The target was dTTP/UTP pyrophosphatase, an enzyme that breaks down the nucleotides its name lists; the chain shown may be only one domain of it.

Target sequence: MTPLYLASGSPRRRELLTQIGVPFIVISAPVDESPLPSESAPAYVERLARAKAAAGLVSVDGPAVVLGADTAVVLDGRILGKPENREDALAMLADLSGREHQVLTAVALDDGQRVHSFCVTSTVRFRAISTDEAQRYWASGEPSDKAGGYAIQGLGAVFVSGLSGSYSAVVGLPLCETADLLGQFGIACWQSLAHTPEVTNPQ

The binder was a nanobody, a single antibody domain that usually grips its target with three variable loops, CDR1, CDR2 and CDR3.

Starting nanobody sequence: QVQLQESGGGLVQAGGSLRLSCAASGNISGIYRTGWYRQAPGKEREFVAAITYEGKTKYADSVKGRFTISRDNAKNTVYLQMNSLKPEDTAVYYCASGGLDYWGQGTQVTVSS

Structure prediction before any mutation:
């Protein structure tokens, strides 16, 4: 069985793959994330997902399937990255307050013989967020490593008044589409240990 | 659109060397990985070597230590230096890029004993 590698440092993506019973090995495969001239947000995230999968594949010995992914929060046609600091995070939340924005998550699988990728777009609506709330949210530590400065799965959930699209994609990995693509590469979901006793299993 | 052009194939004696080139042209922005693949008659295409834009490399076990992949970003060209060639290295060699969406037409390498 060809092992699956996750070329992502995101704890959310690890949790999501674990949630659907997919075994994997985490690897570090950083790439240049600079946007290309005139690159659209969907093209950007899919290119990065493919680049991370490709870098991960080159980084490991032997047969491998590598999953790369990238998530972008888009407001008024611009991508909001991870906050550089507190001031940046507060500005992002102020910009998102009381409005809809787009979340794009792309996934790529690369086994060295073929590469398949896709991008999922979701719409997220925020209620109005006060300055005091934004400051308290930053102090929690949650926003510091999140695109757009928030996490829908965590403490930031209290800002989300609506969602159209894929919840898991907004979290960081579109599980429906990802499971389908993993299946095309011969990797089943739901590989839980609950139904397979081990040789030394102490039931 | 990306176009890939291989060159440098030919006939060589066992133990000899060849250097293959893969020149990329067209809309090459964002190509992250270029690799070499080979196909002998009646066999499936197999991975040989790959290099990322940043210079990280991977080799098939069968060629590790004998082949070296490198790149010249100024010329948008990837090279495969093949040393200590063996008859079993005889194949058509293809370069591929852009997440394996782009393939060259191939160049024949024949290694005689």
């Amino acid at each position: 069985m060809t092992p699956l590698y996750l070329a992502s440092g995101s704890p959310r993506r690890r949790e999501l793959l674990t949630q659907i019973g997919v075994p994997f090995i985490v690897i570090s495969a950083p790439v240049d994330e600079s946007p290309l001239p005139s690159e659209s947000a969907p093209a950007y995230v899919e290119r990065l997902a493919r680049a991370k999968a490709a870098a991960g594949l080159v980084s490991v010995d032997g047969p491998a399937v590598v999953l790369g992914a990238d998530t972008a929060v888009v407001l008024d046609g611009r991508i909001l990255g991870k906050p550089e600091n507190r001031e940046d995070a507060l500005a992002m939340l102020a910009d998102l307050s009381g409005r809809e924005h787009q979340v794009l998550t792309a996934v790529a699988l690369d086994d060295g013989q073929r590469v398949h990728s896709f991008c999922v777009t979701s719409t997220v609506r925020f209620r109005a967020i006060s300055t005091d709330e934004a400051q308290r949210y930053w102090a929690s530590g949650e926003p510091s490593d999140k695109a757009g400065g928030y996490a829908i799965q965590g403490l930031g959930a209290v800002f989300v008044s609506g969602l159209s699209g894929s919840y898991s994609a907004v979290v960081g990995l579109p599980l429906c589409e990802t499971a389908d693509l993993l299946g095309q590469f011969g990797i089943a979901c739901w590989q839980s240990l609950a139904h397979t006793p081990e040789v030394t299993n102490p039931q | 659109q990306v176009q890939l052009q291989e060159s440098g194939g030919g006939l060589v004696q066992a133990g000899g060397s060849l250097r293959l080139s893969c020149a990329a042209s067209g809309n090459i922005s964002g190509i992250y990985r270029t690799g070499w693949y080979r196909q002998a008659p009646g066999k499936e295409r197999e991975f040989v070597a790959a290099i990322t834009y940043e210079g990280k490399t991977k080799y098939a076990d069968s060629v590790k230590g004998r082949f070296t992949i490198s790149r010249d970003n100024a010329k948008n060209t990837v090279y495969l230096q093949m040393n200590s060639l063996k008859p079993e290295d005889t194949a058509v060699y293809y370069c591929a890029s852009g997440g394996l969406d782009y393939w060259g037409q191939g160049t024949q390498v024949t290694v005689s004993s």

Residues are numbered sequentially along each chain, not by an antibody scheme. All the structures here, and every verdict on binding, came from computation; nothing was measured at the bench.

The site on the target was mixed in character. One helix offered a small greasy surface (A51, A54, L57, V58) next to two positively charged residues, R47 and R50. Beside it lay the strand residues D110 and V115 and a loop running through G112, Q113 and R114. Another loop, around V60 to P63, exposed backbone that a binder could hydrogen-bond to.

In the starting model, CDR1 placed Y32 against the target's A51 and A54, while R33 formed a salt bridge with D110. In CDR2, T52 and K56 lay against V58, and the side chain of K58 hydrogen-bonded to the backbone of L57, V60 and G62. In CDR3, L100 covered G112 to V115, D101 formed a salt bridge with R50, and the backbone of G98 hydrogen-bonded to R50. This was the first running best.

## Variant 1: L to E at position 100

This CDR3 edit was predicted to be strongly harmful, so the running best kept L100. The leucine had rested against the target's G112, Q113, R114 and V115. With glutamate, the model no longer gave a placement that could be trusted, so the new contacts are unknown. A likely reason is that a charged side chain is a poor replacement for a greasy one beside V115.

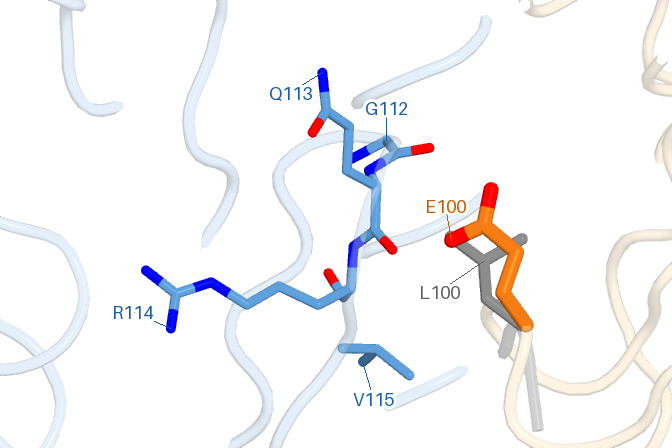
Close-up of L to E at position 100, with the old side chain in gray, the new one in orange and the target's G112, Q113, R114 and V115 in blue. Throughout, dashed lines are the polar contacts of just the one model drawn; a bond that most other predictions lack is treated as absent in the text.

## Variant 2: T to P at position 57

Strong harm was predicted for this edit in CDR2, and T57 was retained. The threonine had only grazed the target's V58, so little direct contact was at stake. The variant's pose was too uncertain to read. Proline stiffens the backbone, which may have disturbed the loop, but the contacts themselves do not explain the size of the drop.

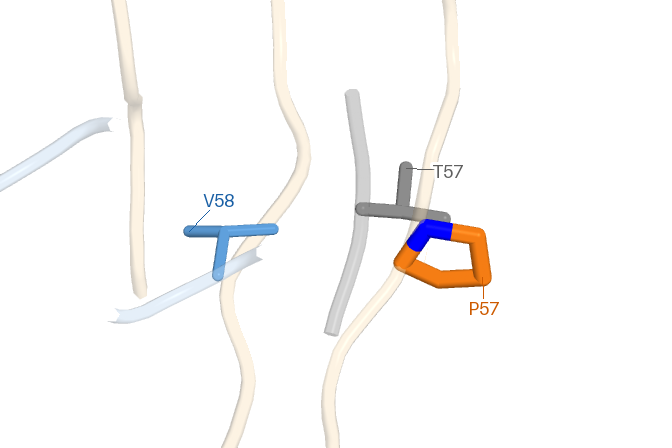
Close-up of T to P at position 57, with the target's V58.

## Variant 3: I to L at position 31

The edit, in CDR1, was predicted to be harmful, and I31 stayed. The isoleucine had no steady contact with the target, and the leucine variant gave no dependable pose. Both side chains are greasy and of the same size, so nothing in the contacts accounts for the loss.

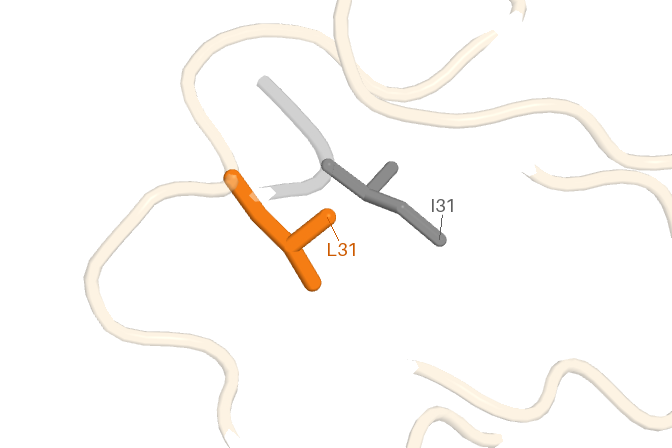
Close-up of I to L at position 31, where no target residue is close enough to be drawn.

## Variant 4: S to V at position 29

Here too, in CDR1, the edit was predicted to be strongly harmful; the running best held on to S29. The serine had touched the target's L36 only lightly. Valine might have been expected to suit a leucine neighbor, yet the model lost confidence in the whole placement. The contacts leave this result unexplained.

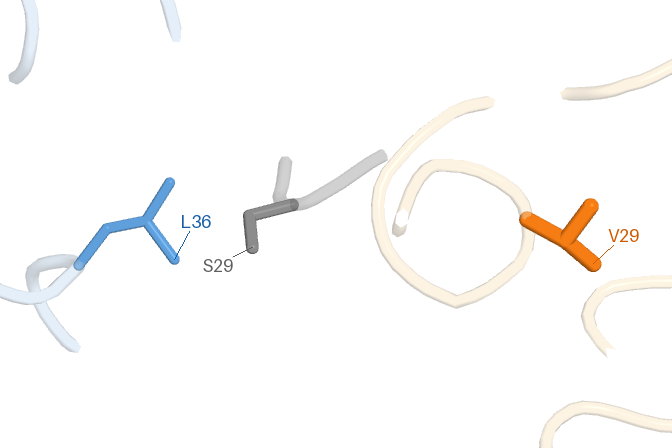
Close-up of S to V at position 29, with the variant laid onto the earlier design's pose and the target's L36 shown.

## Variant 5: A to L at position 50

This CDR2 edit was predicted to be strongly helpful, and L50 was carried forward in a new running best. The alanine had been too short to do more than brush the target's V58, whereas the leucine sat firmly against it. Larger greasy contact with a greasy residue is a plausible source of the gain.

Other contacts shifted as well. The side chain of R33 hydrogen-bonded to the backbone of G112, the backbone of R45 hydrogen-bonded to Q113, and F47 came to rest on G112. K56 gave up its contact with S59.

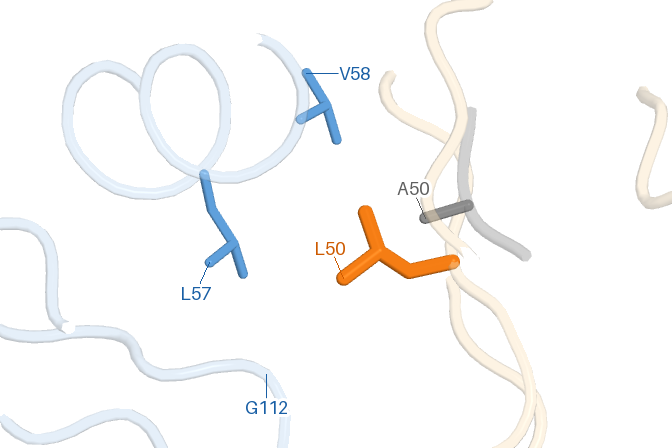
Close-up of A to L at position 50, with the target's L57, V58 and G112.

## Variant 6: Y to S at position 32

Replacing this CDR1 tyrosine was predicted to be strongly harmful, so Y32 remained. In the running best its ring lay across the target's R50, A51 and A54. Serine reached only A51. The simplest inference is size: a small polar side chain left much of that helix surface uncovered.

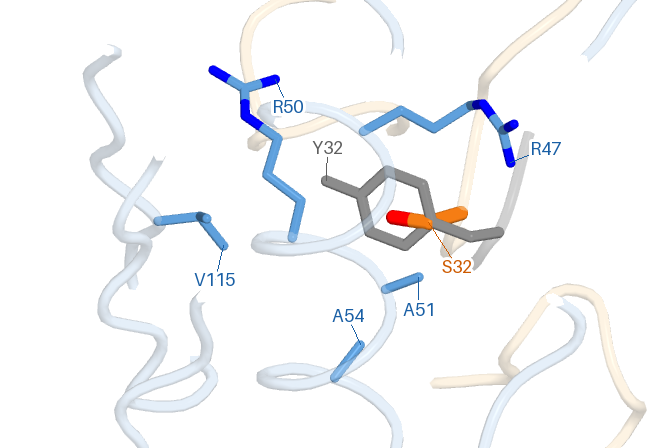
Close-up of Y to S at position 32, with the target's R47, R50, A51, A54 and V115.

## Variant 7: K to W at position 56

The edit, in CDR2, was predicted to be harmful, and K56 was kept. Lysine and tryptophan both lay against the target's V58, so the bulky ring brought no new partner. Elsewhere, R33 lost its hydrogen bond to the backbone of G112. That loss may have contributed, though the model cannot show that it was the cause.

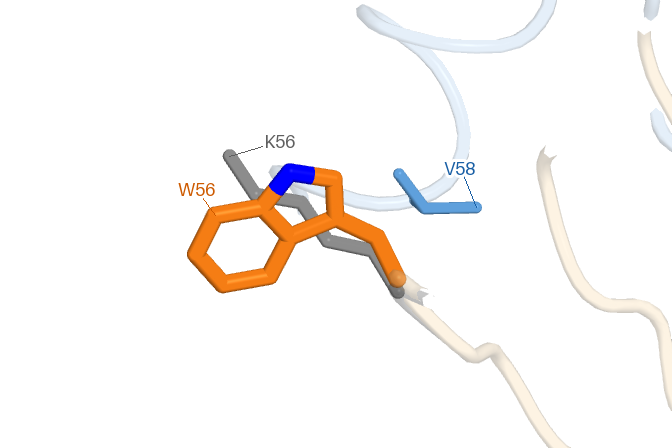
Close-up of K to W at position 56, with the target's V58.

## Variant 8: L to T at position 50

Returning to the CDR2 position already changed once, this edit was predicted to be harmful; L50 stayed in place. Threonine, shorter and more polar, merely skimmed the target's V58 where leucine had pressed against it. That weaker greasy contact is the likeliest reason.

The side chain of R33 also lost its hydrogen bond to the backbone of G112. Two new hydrogen bonds to R50, from Y32 and from the backbone of G99, did not make up the difference in the prediction.

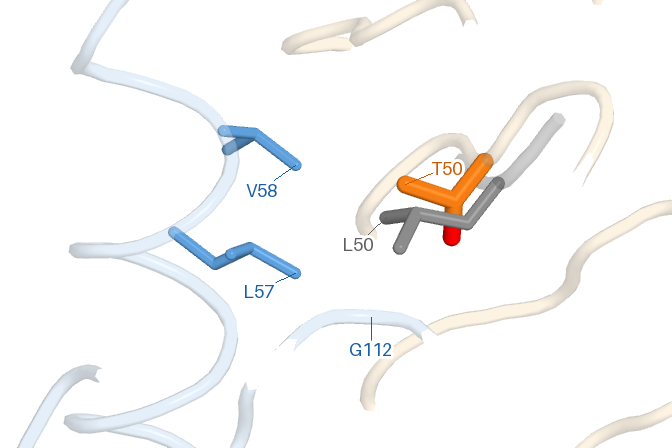
Close-up of L to T at position 50, with the target's L57, V58 and G112.

## Variant 9: L to I at position 100

This edit in CDR3 was predicted to be helpful, and I100 joined L50 in the running best. The contacts do not make the reason obvious. Leucine had rested on the target's R114 and V115, while isoleucine touched R50, Q113, R114 and V115 only lightly.

Around it, Y32 and the backbone of G98 each gained a hydrogen bond to R50, and R33 lost its bond to the backbone of G112. What can be said is that the position remained greasy and the side chain kept its size.

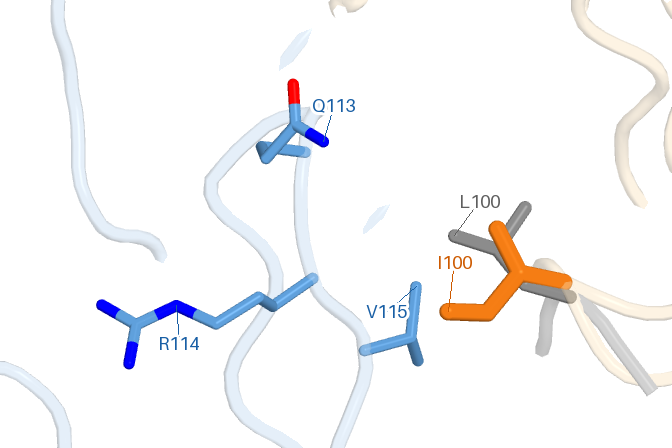
Close-up of L to I at position 100, with the target's Q113, R114 and V115.

## Variant 10: K to L at position 56

Harm was predicted for this CDR2 edit, and the running best kept K56. Leucine held the same contact with the target's V58 that lysine had. R33 even regained its hydrogen bond to the backbone of G112 and came to rest on V115, while Y32 moved from A54 to R47.

Since that hydrogen bond was present here and missing in the tryptophan variant, it cannot account for both results. The two edits did share the loss of lysine's positive charge, which may matter.

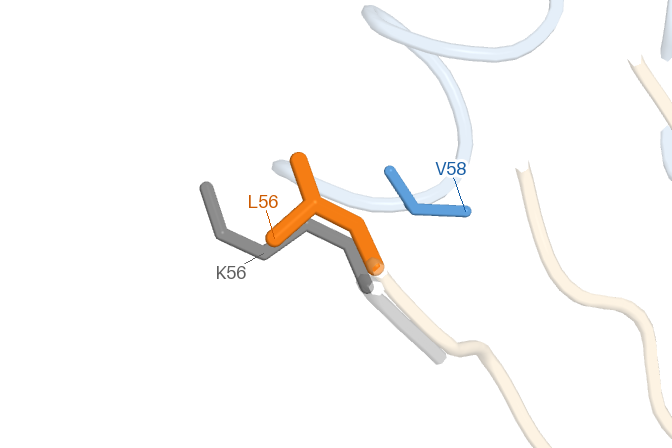
Close-up of K to L at position 56, with the target's V58.

## Variant 11: I to E at position 100

Glutamate, now tried in place of the CDR3 isoleucine, was predicted to be strongly harmful, and I100 was retained. The new side chain lay against the target's R114, a residue of opposite charge, but lost the light contacts with R50, Q113 and V115. One attractive neighbor probably did not repay the cost of placing a charge in a partly greasy spot.

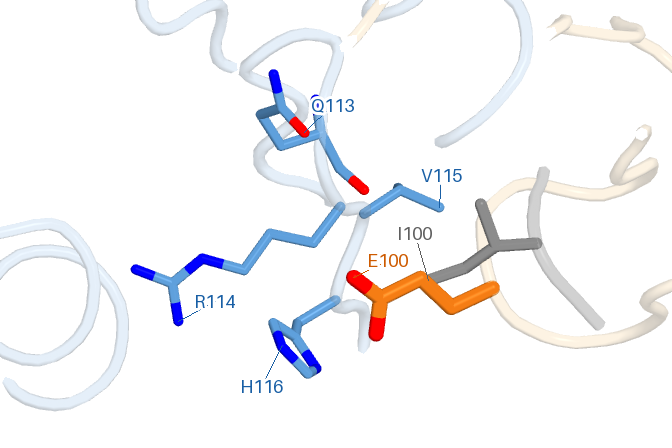
Close-up of I to E at position 100, with the target's Q113, R114, V115 and H116.

## Variant 12: K to L at position 58

The edit, in CDR2, was predicted to be harmful, so K58 stayed. The lysine side chain had hydrogen-bonded to the backbone of the target's L57, V60 and G62 while also resting on L57 and V58. Leucine kept only the contact with L57. Its side chain cannot form hydrogen bonds, which probably explains much of the loss.

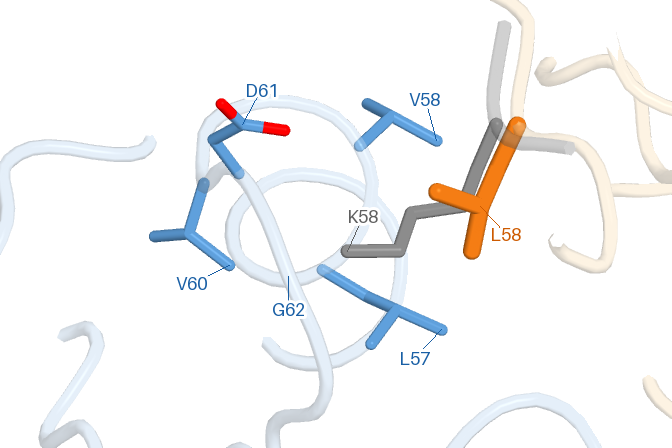
Close-up of K to L at position 58, with the target's L57, V58, V60, D61 and G62.

## Variant 13: Y to M at position 32

For this CDR1 edit the prediction was harmful, and Y32 was kept. Methionine still covered the target's R50 and A51 and reached R47, but it lost contact with A54 and the hydrogen bond to R50. Missing both the aromatic ring and the hydroxyl group, it was probably a poorer match for this mix of arginine and alanine.

The rest of the interface moved too. R45 and F47 lost backbone hydrogen bonds to Q113, and F47 left G112. New side-chain bonds from E54 and K56 to the backbone of the target's D32 and P30 did not compensate.

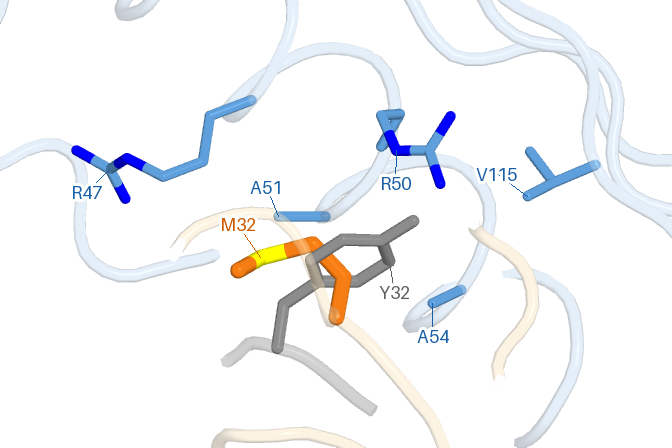
Close-up of Y to M at position 32, with the target's R47, R50, A51, A54 and V115.

## Variant 14: D to Y at position 101

Swapping this CDR3 aspartate was predicted to be strongly harmful, and D101 remained. Its negative charge had formed a salt bridge with the target's R50. Tyrosine carries no such charge, and it only grazed V115, H116 and S117. The hydrogen bonds to R50 from Y32 and the backbone of G98 disappeared as well. Losing the charge pairing is the most likely cause.

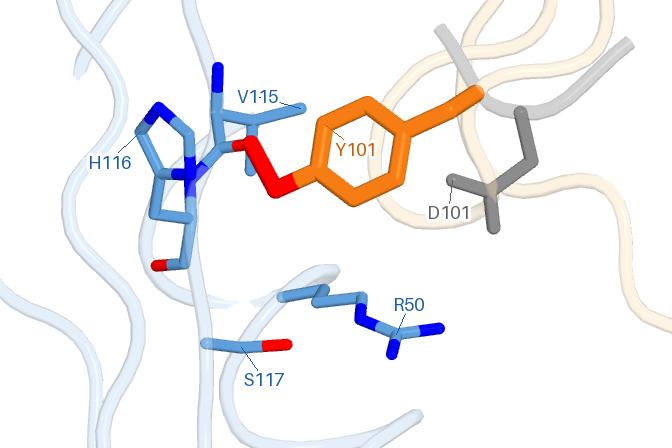
Close-up of D to Y at position 101, with the target's R50, V115, H116 and S117.

## Variant 15: S to L at position 29

This CDR1 edit was predicted to be strongly harmful, leaving S29 in the running best. Serine's slight touch on the target's L36 vanished, and leucine found no steady partner. Nearby, Y32 lost its hydrogen bond to R50 and its contacts with A51 and A54. The greasy side chain may have upset how CDR1 sat, though that is only an inference.

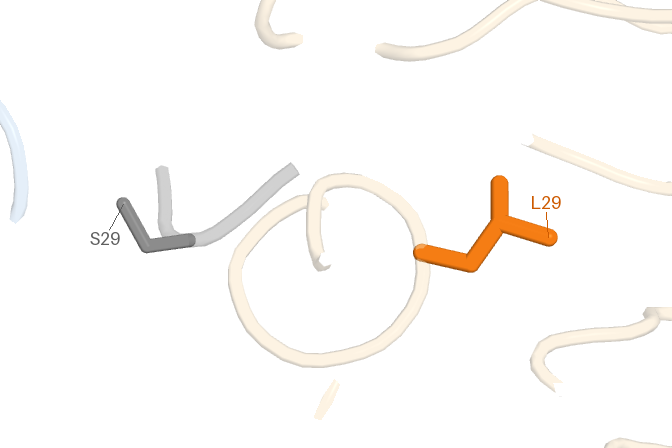
Close-up of S to L at position 29, with the old binder laid onto the new pose and no target residue close enough to be drawn.

## Variant 16: T to P at position 57

Proline was tried again at this CDR2 position, now alongside L50 and I100, and was predicted to be helpful; P57 entered the running best. Like threonine, it only skimmed the target's V58. Y32 lost its hydrogen bond to R50, and L50 no longer rested on V58, so the contacts do not explain the gain.

The same edit had looked strongly harmful in the starting design. The background had changed at two positions since then, and no variant shows which of them mattered.

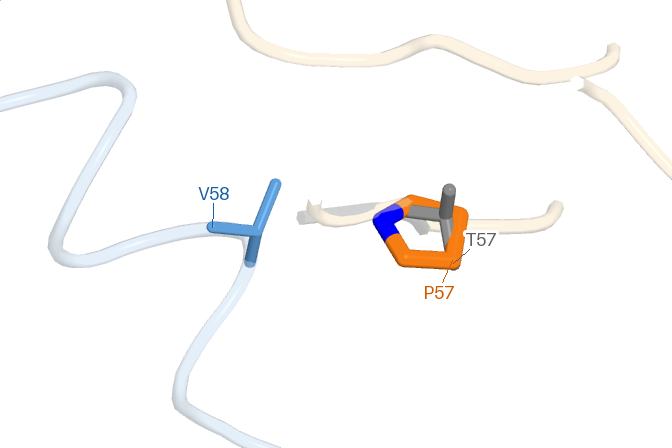
Close-up of T to P at position 57, with the target's V58.

## The best design and what this target wants

The overall best was this last running best, which combined A to L at position 50, L to I at position 100 and T to P at position 57. Together they were predicted to be strongly helpful relative to the start.

Best design sequence: QVQLQESGGGLVQAGGSLRLSCAASGNISGIYRTGWYRQAPGKEREFVALITYEGKPKYADSVKGRFTISRDNAKNTVYLQMNSLKPEDTAVYYCASGGIDYWGQGTQVTVSS

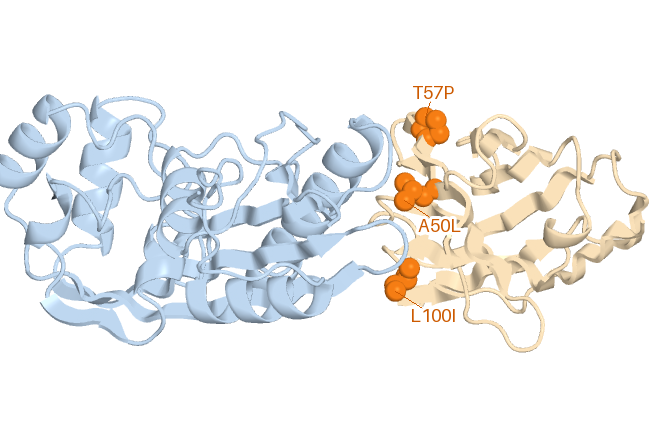
The whole final complex, with the target in pale blue, the binder in pale orange and the side chains that differ from the start as orange spheres.

For the helix surface around R50, A51 and A54, the predictions favor a tyrosine at position 32; serine and methionine both fared worse. Next to it, R50 wants a negative charge, supplied by D101, and tyrosine there was a poor substitute. R33 kept its salt bridge with D110 in the final model, but no edit tested it.

Near V58, the predictions favor leucine at position 50 over alanine or threonine, although its direct contact was no longer listed once P57 arrived. K58 is best left as a lysine that can hydrogen-bond to the loop backbone. K56 also outdid tryptophan and leucine, for less certain reasons.

Beside R114 and V115, position 100 calls for a greasy side chain, with isoleucine ahead of leucine. Glutamate should be avoided, having failed in two backgrounds.

In CDR1, the predictions favor keeping S29 and I31, even though they contribute little direct contact. Proline at position 57 deserves caution: its predicted value depended on the rest of the design, so an edit rejected early may be worth trying again later.